Biochemist: The target is a CdiI immunity protein domain-containing protein from Enterobacterales: MKTNYCILGNNYHIENVENIYDEISALDFNKTELEEVTRLDEDLFQLALNDGVVVDIGWYPSFEEGGEFIIQMIQNSDWDHPIIKISSGWDKNELIEKLNIVLEQLPFCLKS

The starting binder is a nanobody: QVQLQESGGGLVQAGGSLRLSCTTSGRTDRIYALSWFRQAPGEEREFVGAIIVSSGDTYYADSVKGRFTISRDNAKNTFYLQMNSLKTEDTAVYYCAALKLIKPIDSPRYFRYWGQGTQVTVSS

Co-folded model of the target and the binder:
């Protein structure tokens, strides 16, 4: 069972992962939003756990500069009431920091 | 990027049957779910049913349950909506739409990948 993941250049130990989708680690934060705009999708990152918890990151509004990353933790398929919903601007360190806040809520997640 | 194309619409008498097809192409390796929606003139898009690709589980709106069936072929390129016991109220443009990631299958606002639609007209 895979438990080691590299996300945005950081290594994490995460247990009970059912599926992971990671197109956010491929973004080039040395470029401007406009230069990367064709990659700024609502479907950038999703971590799905066996217990039904989902951690989701997308850029909103998709494919437009001046948007933001939205990081959400969803339980019980309740997208109208996320457990956590926070935003990040176009800055890799800010995004990592905000993602770590969300991942710290998972019972079996350790940053290495 | 996923492309979707519906086919199989047409004119049918009430009580009849029709099968719609949704052909997927492009980067189809990460489709989580495929949903069917329909839209009558002046109405918002209404959920009809969906299939979760990995499990094959299907879900239906109450208005079509027992009359409509969603399936796919073994090649994973084409999804079907079998419509039986059609009523005039089923007249609409039918759309297939895809989710790449886990999101609500019955809420059009979460879907980014849509077909162009196919008209189904049920005459009395």

How does it sit?

Structural biologist: All the structures and binding outcomes here come from computation, not measurement. Numbering is sequential, with no antibody scheme.

CDR3 makes most of the contacts. Its K100 forms a salt bridge with target D41, hydrogen-bonds to Y21 and rests on D43. Binder L101 lies against target Y21, D43 and Q46, while the backbone of binder I102 hydrogen-bonds to Q46. Binder K103 and R109 pair with target D43 and D80, respectively. Target W79 meets binder K103, P104 and Y110, and binder R112 leans on target E42 and F63. From CDR1, R30 touches target Y21.

Biochemist: What does the binder substitution L101->W do?

Structural biologist: It scores far below the starting design. Leucine fits against target Y21, D43 and Q46, whereas the tryptophan variant cannot be placed reliably. The large ring may be too bulky here, though there are no dependable contacts to confirm that.

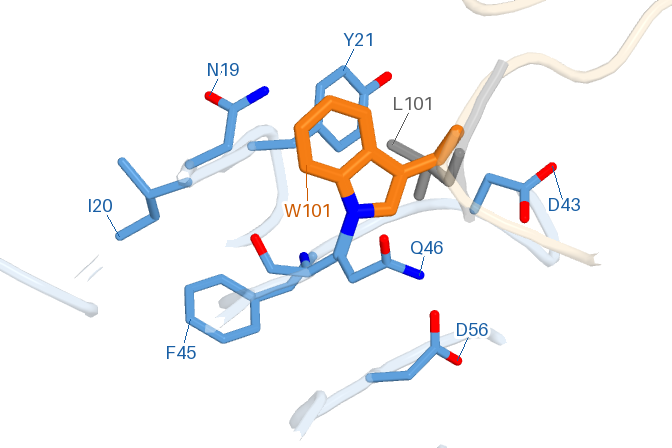
L101->W near target Y21, D43 and Q46, with the old side chain gray, the new one orange and target residues blue. Dashes in these pictures mark polar contacts in a single prediction; the text follows the consensus of the predictions, so the two can differ.

Biochemist: And R30->M, in CDR1?

Structural biologist: The ranking is essentially unchanged, so the starting design remains the parent sequence, the one each step builds on. Methionine lies against target Y21 as arginine does, suggesting that this contact needs no positive charge.

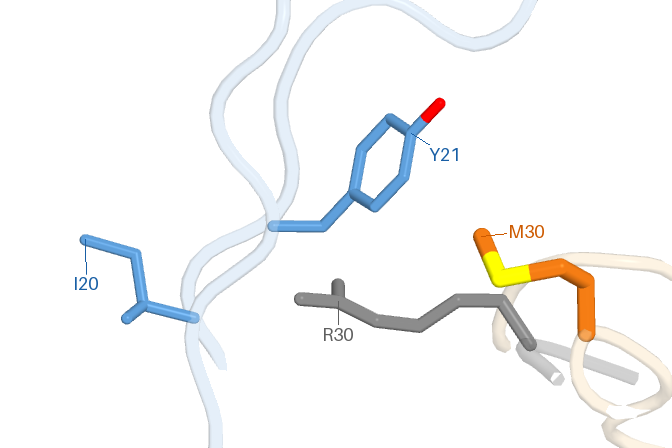
R30->M beside target I20 and Y21.

Biochemist: What about Y110->I, in CDR3?

Structural biologist: That ranks much worse. Tyrosine rests against target W79, and with isoleucine the pose becomes uncertain. A short, branched side chain probably cannot replace the aromatic ring's reach and flat surface.

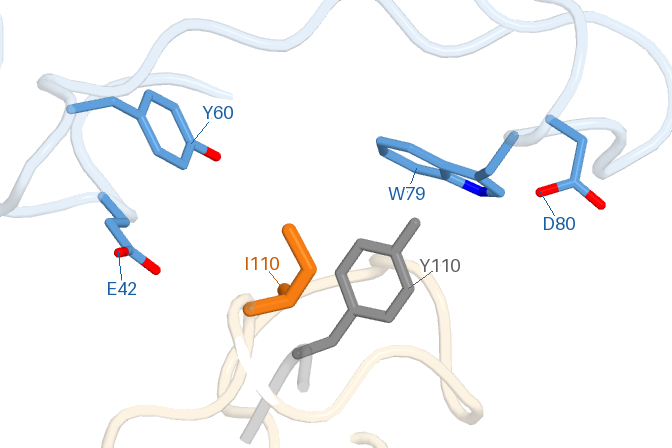
Y110->I with target E42, Y60, W79 and D80.

Biochemist: How does R112->S fare in the same loop?

Structural biologist: It scores far above the parent sequence and takes its place. Arginine leans on target E42 and F63; serine nestles against D41 and F63 and hydrogen-bonds to the E42 backbone. Elsewhere, the backbone of binder K100 gains a hydrogen bond to target D43, and binder K103 adds one to the target's E42 backbone, plus a salt bridge with D56. Binder R30 stops packing against target Y21. The smaller residue seems to let CDR3 settle more closely onto this acidic surface.

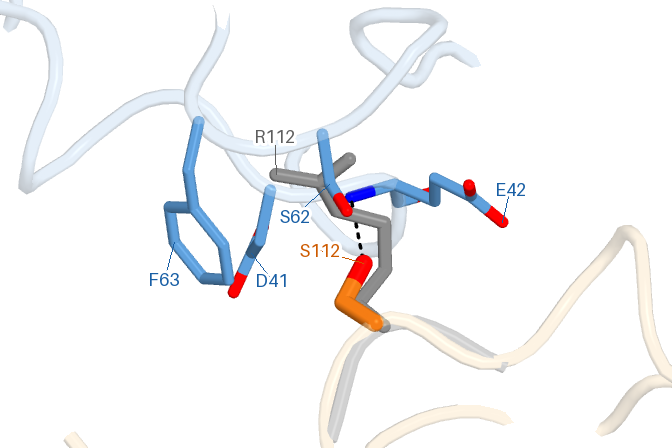
R112->S near target D41, E42 and F63, with the old binder superimposed on the new pose.

Biochemist: With serine carried forward, what does S112->L give?

Structural biologist: A far worse rank. Leucine touches only target E42, giving up serine's hydrogen bond and its contacts with D41 and F63. Binder R30 returns to packing against target Y21, but binder K100, K103 and Y113 lose polar links to target D43, D56 and D41, respectively. Added bulk plausibly unseats the loop.

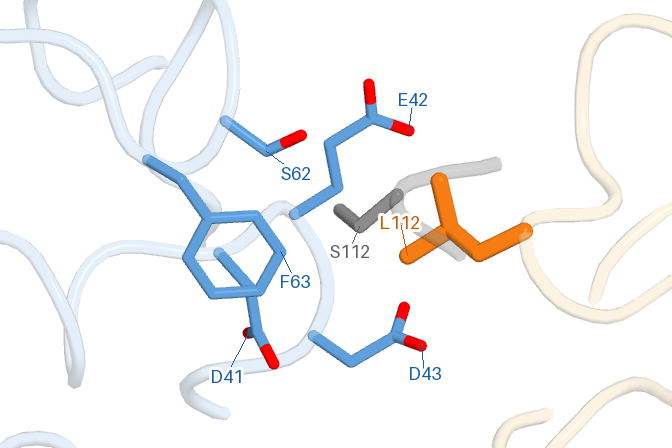
S112->L among target D41, E42, D43 and F63.

Biochemist: And next door, F111->N?

Structural biologist: This step scores far below the parent sequence. Binder F111 hydrogen-bonds to target E42 through its backbone, and the variant has no trustworthy pose. Asparagine has the same backbone, so that contact doesn't explain the result. Perhaps the ring supports the loop's shape.

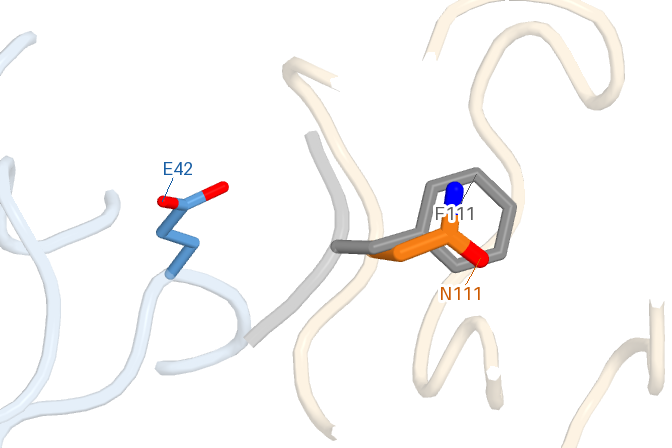
F111->N beside target E42, with the variant overlaid on the earlier design's pose.

Biochemist: What happens with K103->R in CDR3?

Structural biologist: It ranks worse. Arginine keeps lysine's salt bridges with target D43 and D56, its hydrogen bond to the E42 backbone and its contact with W79. It even adds packing against E42 and D43, so the contacts leave the drop unexplained.

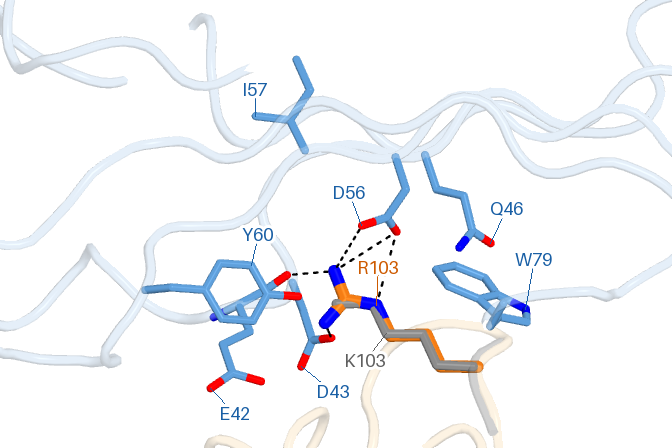
K103->R with target E42, D43, D56 and W79.

Biochemist: Back in CDR1, what about R30->N?

Structural biologist: It ranks better and joins S112 in the parent sequence. Going into this step, arginine hydrogen-bonds to target Y21 and forms a salt bridge with E23, while asparagine makes no lasting target contact. The contacts don't account for the gain. Holding a long, flexible arginine in place might cost more than it returns.

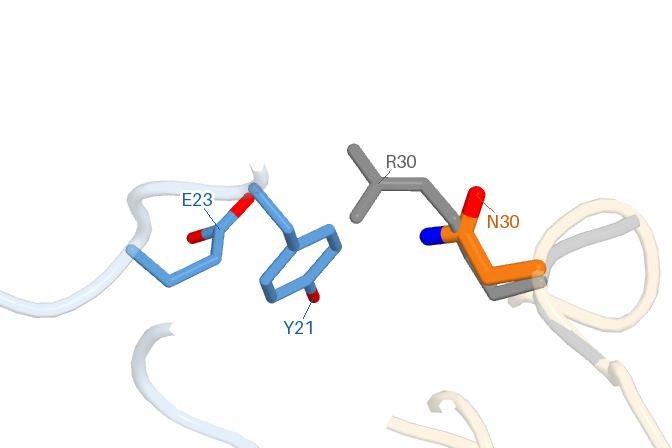
R30->N near target Y21 and E23.

Biochemist: How does Y110->Q do on that background?

Structural biologist: It scores far below its parent sequence. Tyrosine now lies against target Y60 and W79, whereas glutamine only grazes E42, D43 and Y60. Binder K103 gains a hydrogen bond to target Y60, but binder R109 loses its salt bridge with target D80. A flexible amide looks like a poor replacement for a ring among aromatic neighbours.

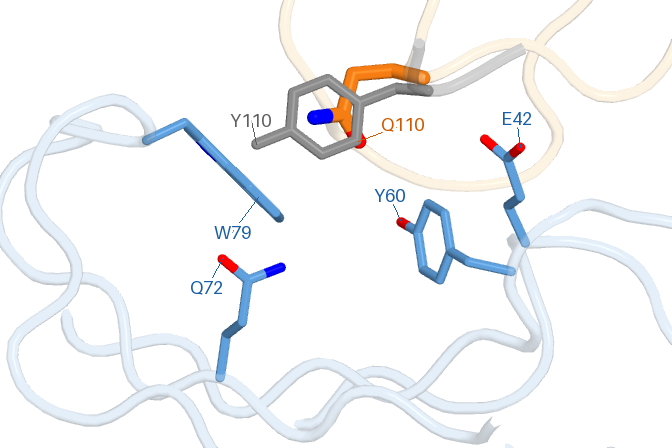
Y110->Q with target E42, Y60, Q72 and W79.

Biochemist: And K103->Q?

Structural biologist: The variant ranks far worse. Glutamine still touches target W79 and hydrogen-bonds to the E42 backbone, but the salt bridges with D43 and D56 give way to a hydrogen bond with D56. Positive charge appears important here, although arginine's result suggests that shape matters too.

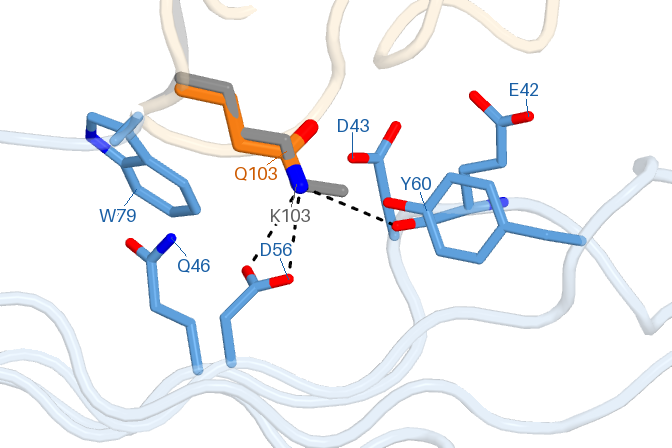
K103->Q among target E42, D43, D56 and W79.

Biochemist: What comes of S112->F?

Structural biologist: It falls far below the parent sequence. Serine fits against target D41 and F63 while bonding to the E42 backbone; phenylalanine yields no reliable arrangement. Together with arginine and leucine, it points to limited room at this position.

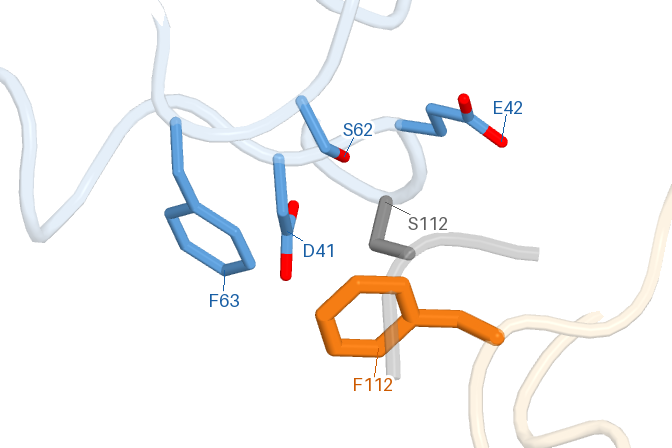
S112->F near target D41, E42, S62 and F63.

Biochemist: One residue further along CDR3, how about Y113->W?

Structural biologist: That substitution ranks much worse. Tyrosine hydrogen-bonds to target D41 and rests against D41 and F63, while tryptophan holds no persistent contact. Binder K100 gains packing against target Y21 but loses its backbone bond to D43, and binder Y110 leaves target Y60 and W79. The larger ring, lacking the hydroxyl, may disturb the whole loop's seating.

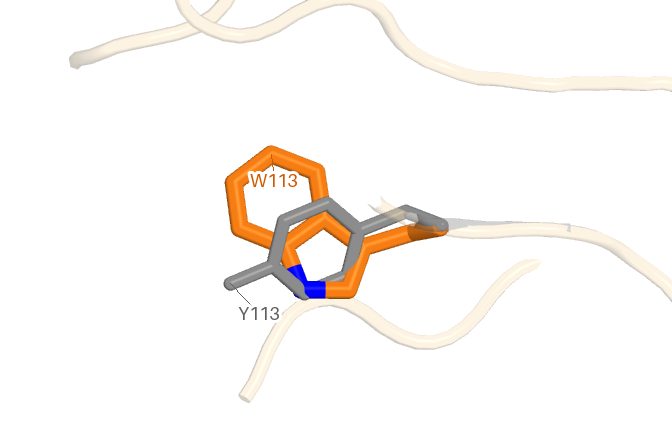
Y113->W, with the old binder superimposed on the new pose and no target residue near enough to draw.

Biochemist: Where does S112->G land?

Structural biologist: It scores far below the parent sequence. Glycine hydrogen-bonds to target E42 through its own backbone, but serine's packing against D41 and F63 is gone. Being small is apparently not enough: serine also supplies a hydroxyl and some contact surface, and glycine may loosen the loop.

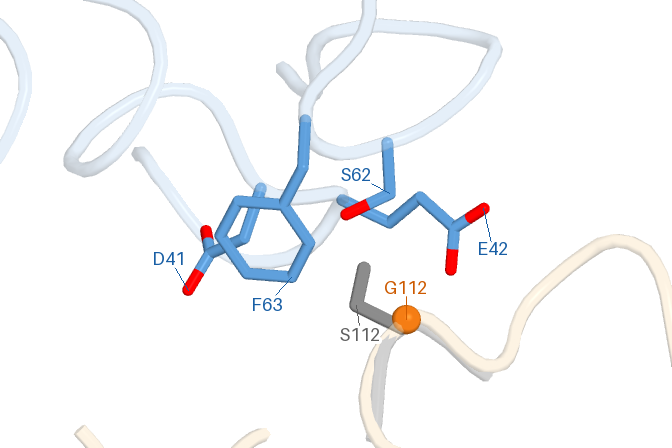
S112->G with target D41, E42, S62 and F63.

Biochemist: What does Y110->E do?

Structural biologist: It ranks worse. Glutamate stays against target Y60 and hydrogen-bonds to it, but loses W79 and brings a negative charge near E42. Binder K103 gains a hydrogen bond to target Y60, while binder R109 loses its pairing with target D80. The retained Y60 packing might explain why the drop is milder than with glutamine, despite the likely repulsion.

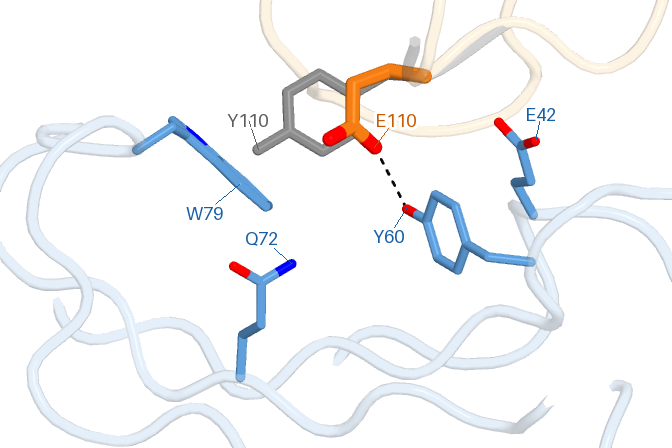
Y110->E beside target E42, Y60 and W79.

Biochemist: And K100->R, earlier in CDR3?

Structural biologist: This scores below the parent sequence. Arginine preserves the contacts with target Y21 and D41, still rests on D43 and adds a salt bridge with E23. Binder Q1 also reaches target F63. However, the hydrogen bond from lysine's backbone to target D43 is replaced by one from arginine's side chain to the D43 backbone. That exchange could reflect a less favourable loop position, but the cause is unclear.

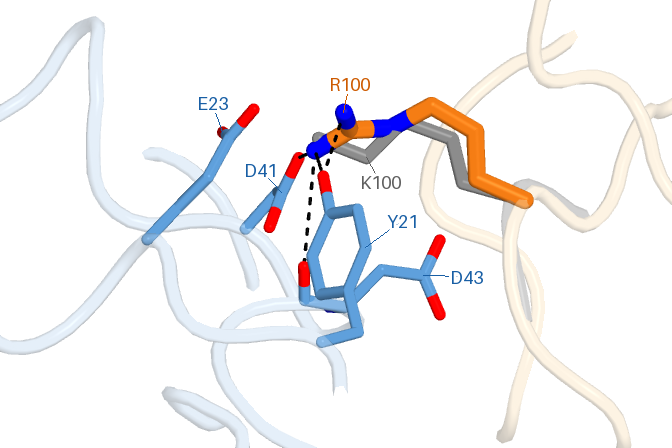
K100->R among target Y21, E23, D41 and D43.

Biochemist: How does Y113->L compare?

Structural biologist: It ranks far worse. Leucine sustains none of tyrosine's contacts with target D41 and F63. Binder S112 trades packing against target D41 for a hydrogen bond to it and leans on E42. Binder Y110 loses target Y60, and binder F111 loses its backbone bond to target E42. Taken with tryptophan, this suggests that the site suits tyrosine's particular combination of ring and hydroxyl.

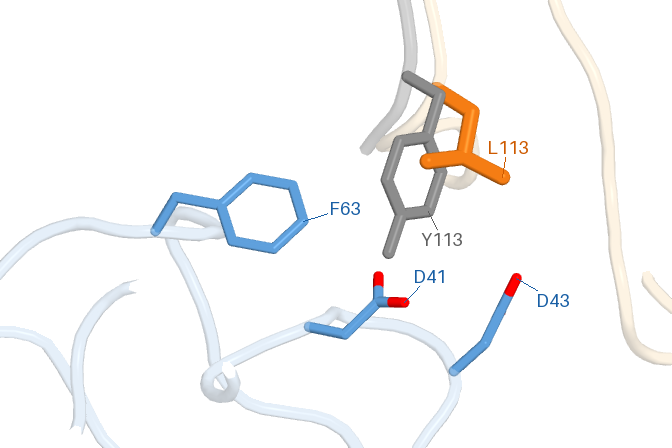
Y113->L near target D41, D43 and F63.

Biochemist: What about K103->R now that the binder carries N30?

Structural biologist: Again it scores below the parent sequence. Arginine retains lysine's interactions with target E42, D43, D56 and W79, adding packing against E42 and a hydrogen bond to Y60. The contacts offer no explanation, and having more of them clearly doesn't guarantee a better rank.

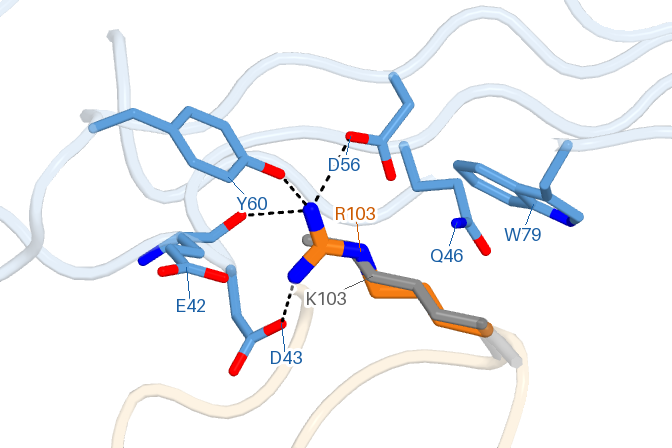
K103->R with target E42, D43, D56, Y60 and W79.

Biochemist: Which design ranks best overall?

Structural biologist: The one carrying R112->S and R30->N, which scores far above the start and has a confidently predicted interface. Its sequence is: QVQLQESGGGLVQAGGSLRLSCTTSGRTDNIYALSWFRQAPGEEREFVGAIIVSSGDTYYADSVKGRFTISRDNAKNTFYLQMNSLKTEDTAVYYCAALKLIKPIDSPRYFSYWGQGTQVTVSS

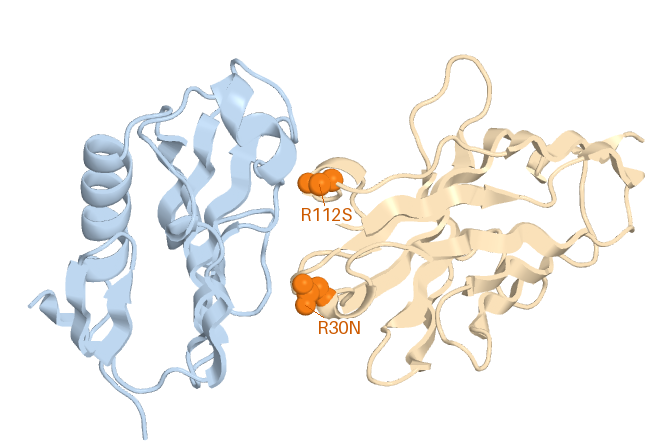
The whole final complex, with the target pale blue, the binder pale orange and the side chains from R30->N and R112->S as orange spheres.

Biochemist: So what does this target want from a binder?

Structural biologist: The predictions favor a CDR3 matched to both its acidic and its aromatic residues. Lysines suit the acids, with binder K100 at target D41 and binder K103 at target D43 and D56. Tyrosines suit the rings, with binder Y110 against target Y60 and W79, and binder Y113 against target F63 while bonding to D41. Binder position 112 does best with serine, which is small yet able to pack and hydrogen-bond.

The predictions also favor keeping binder L101 against target Y21, D43 and Q46, and binder F111, possibly for loop shape. Binder R27, I102, P104 and R109 meet target E23, Q46, W79 and D80, respectively, though no substitution tests them. Binder position 30 seems to need no target contact, and asparagine ranks better there than arginine.

The binder changes to avoid, on these predictions, are bulk or glycine at 112, tryptophan at 101, asparagine at 111, loss of the charge at 103, and replacement of either tyrosine. Even arginine in place of either lysine ranks worse, despite its extra contacts.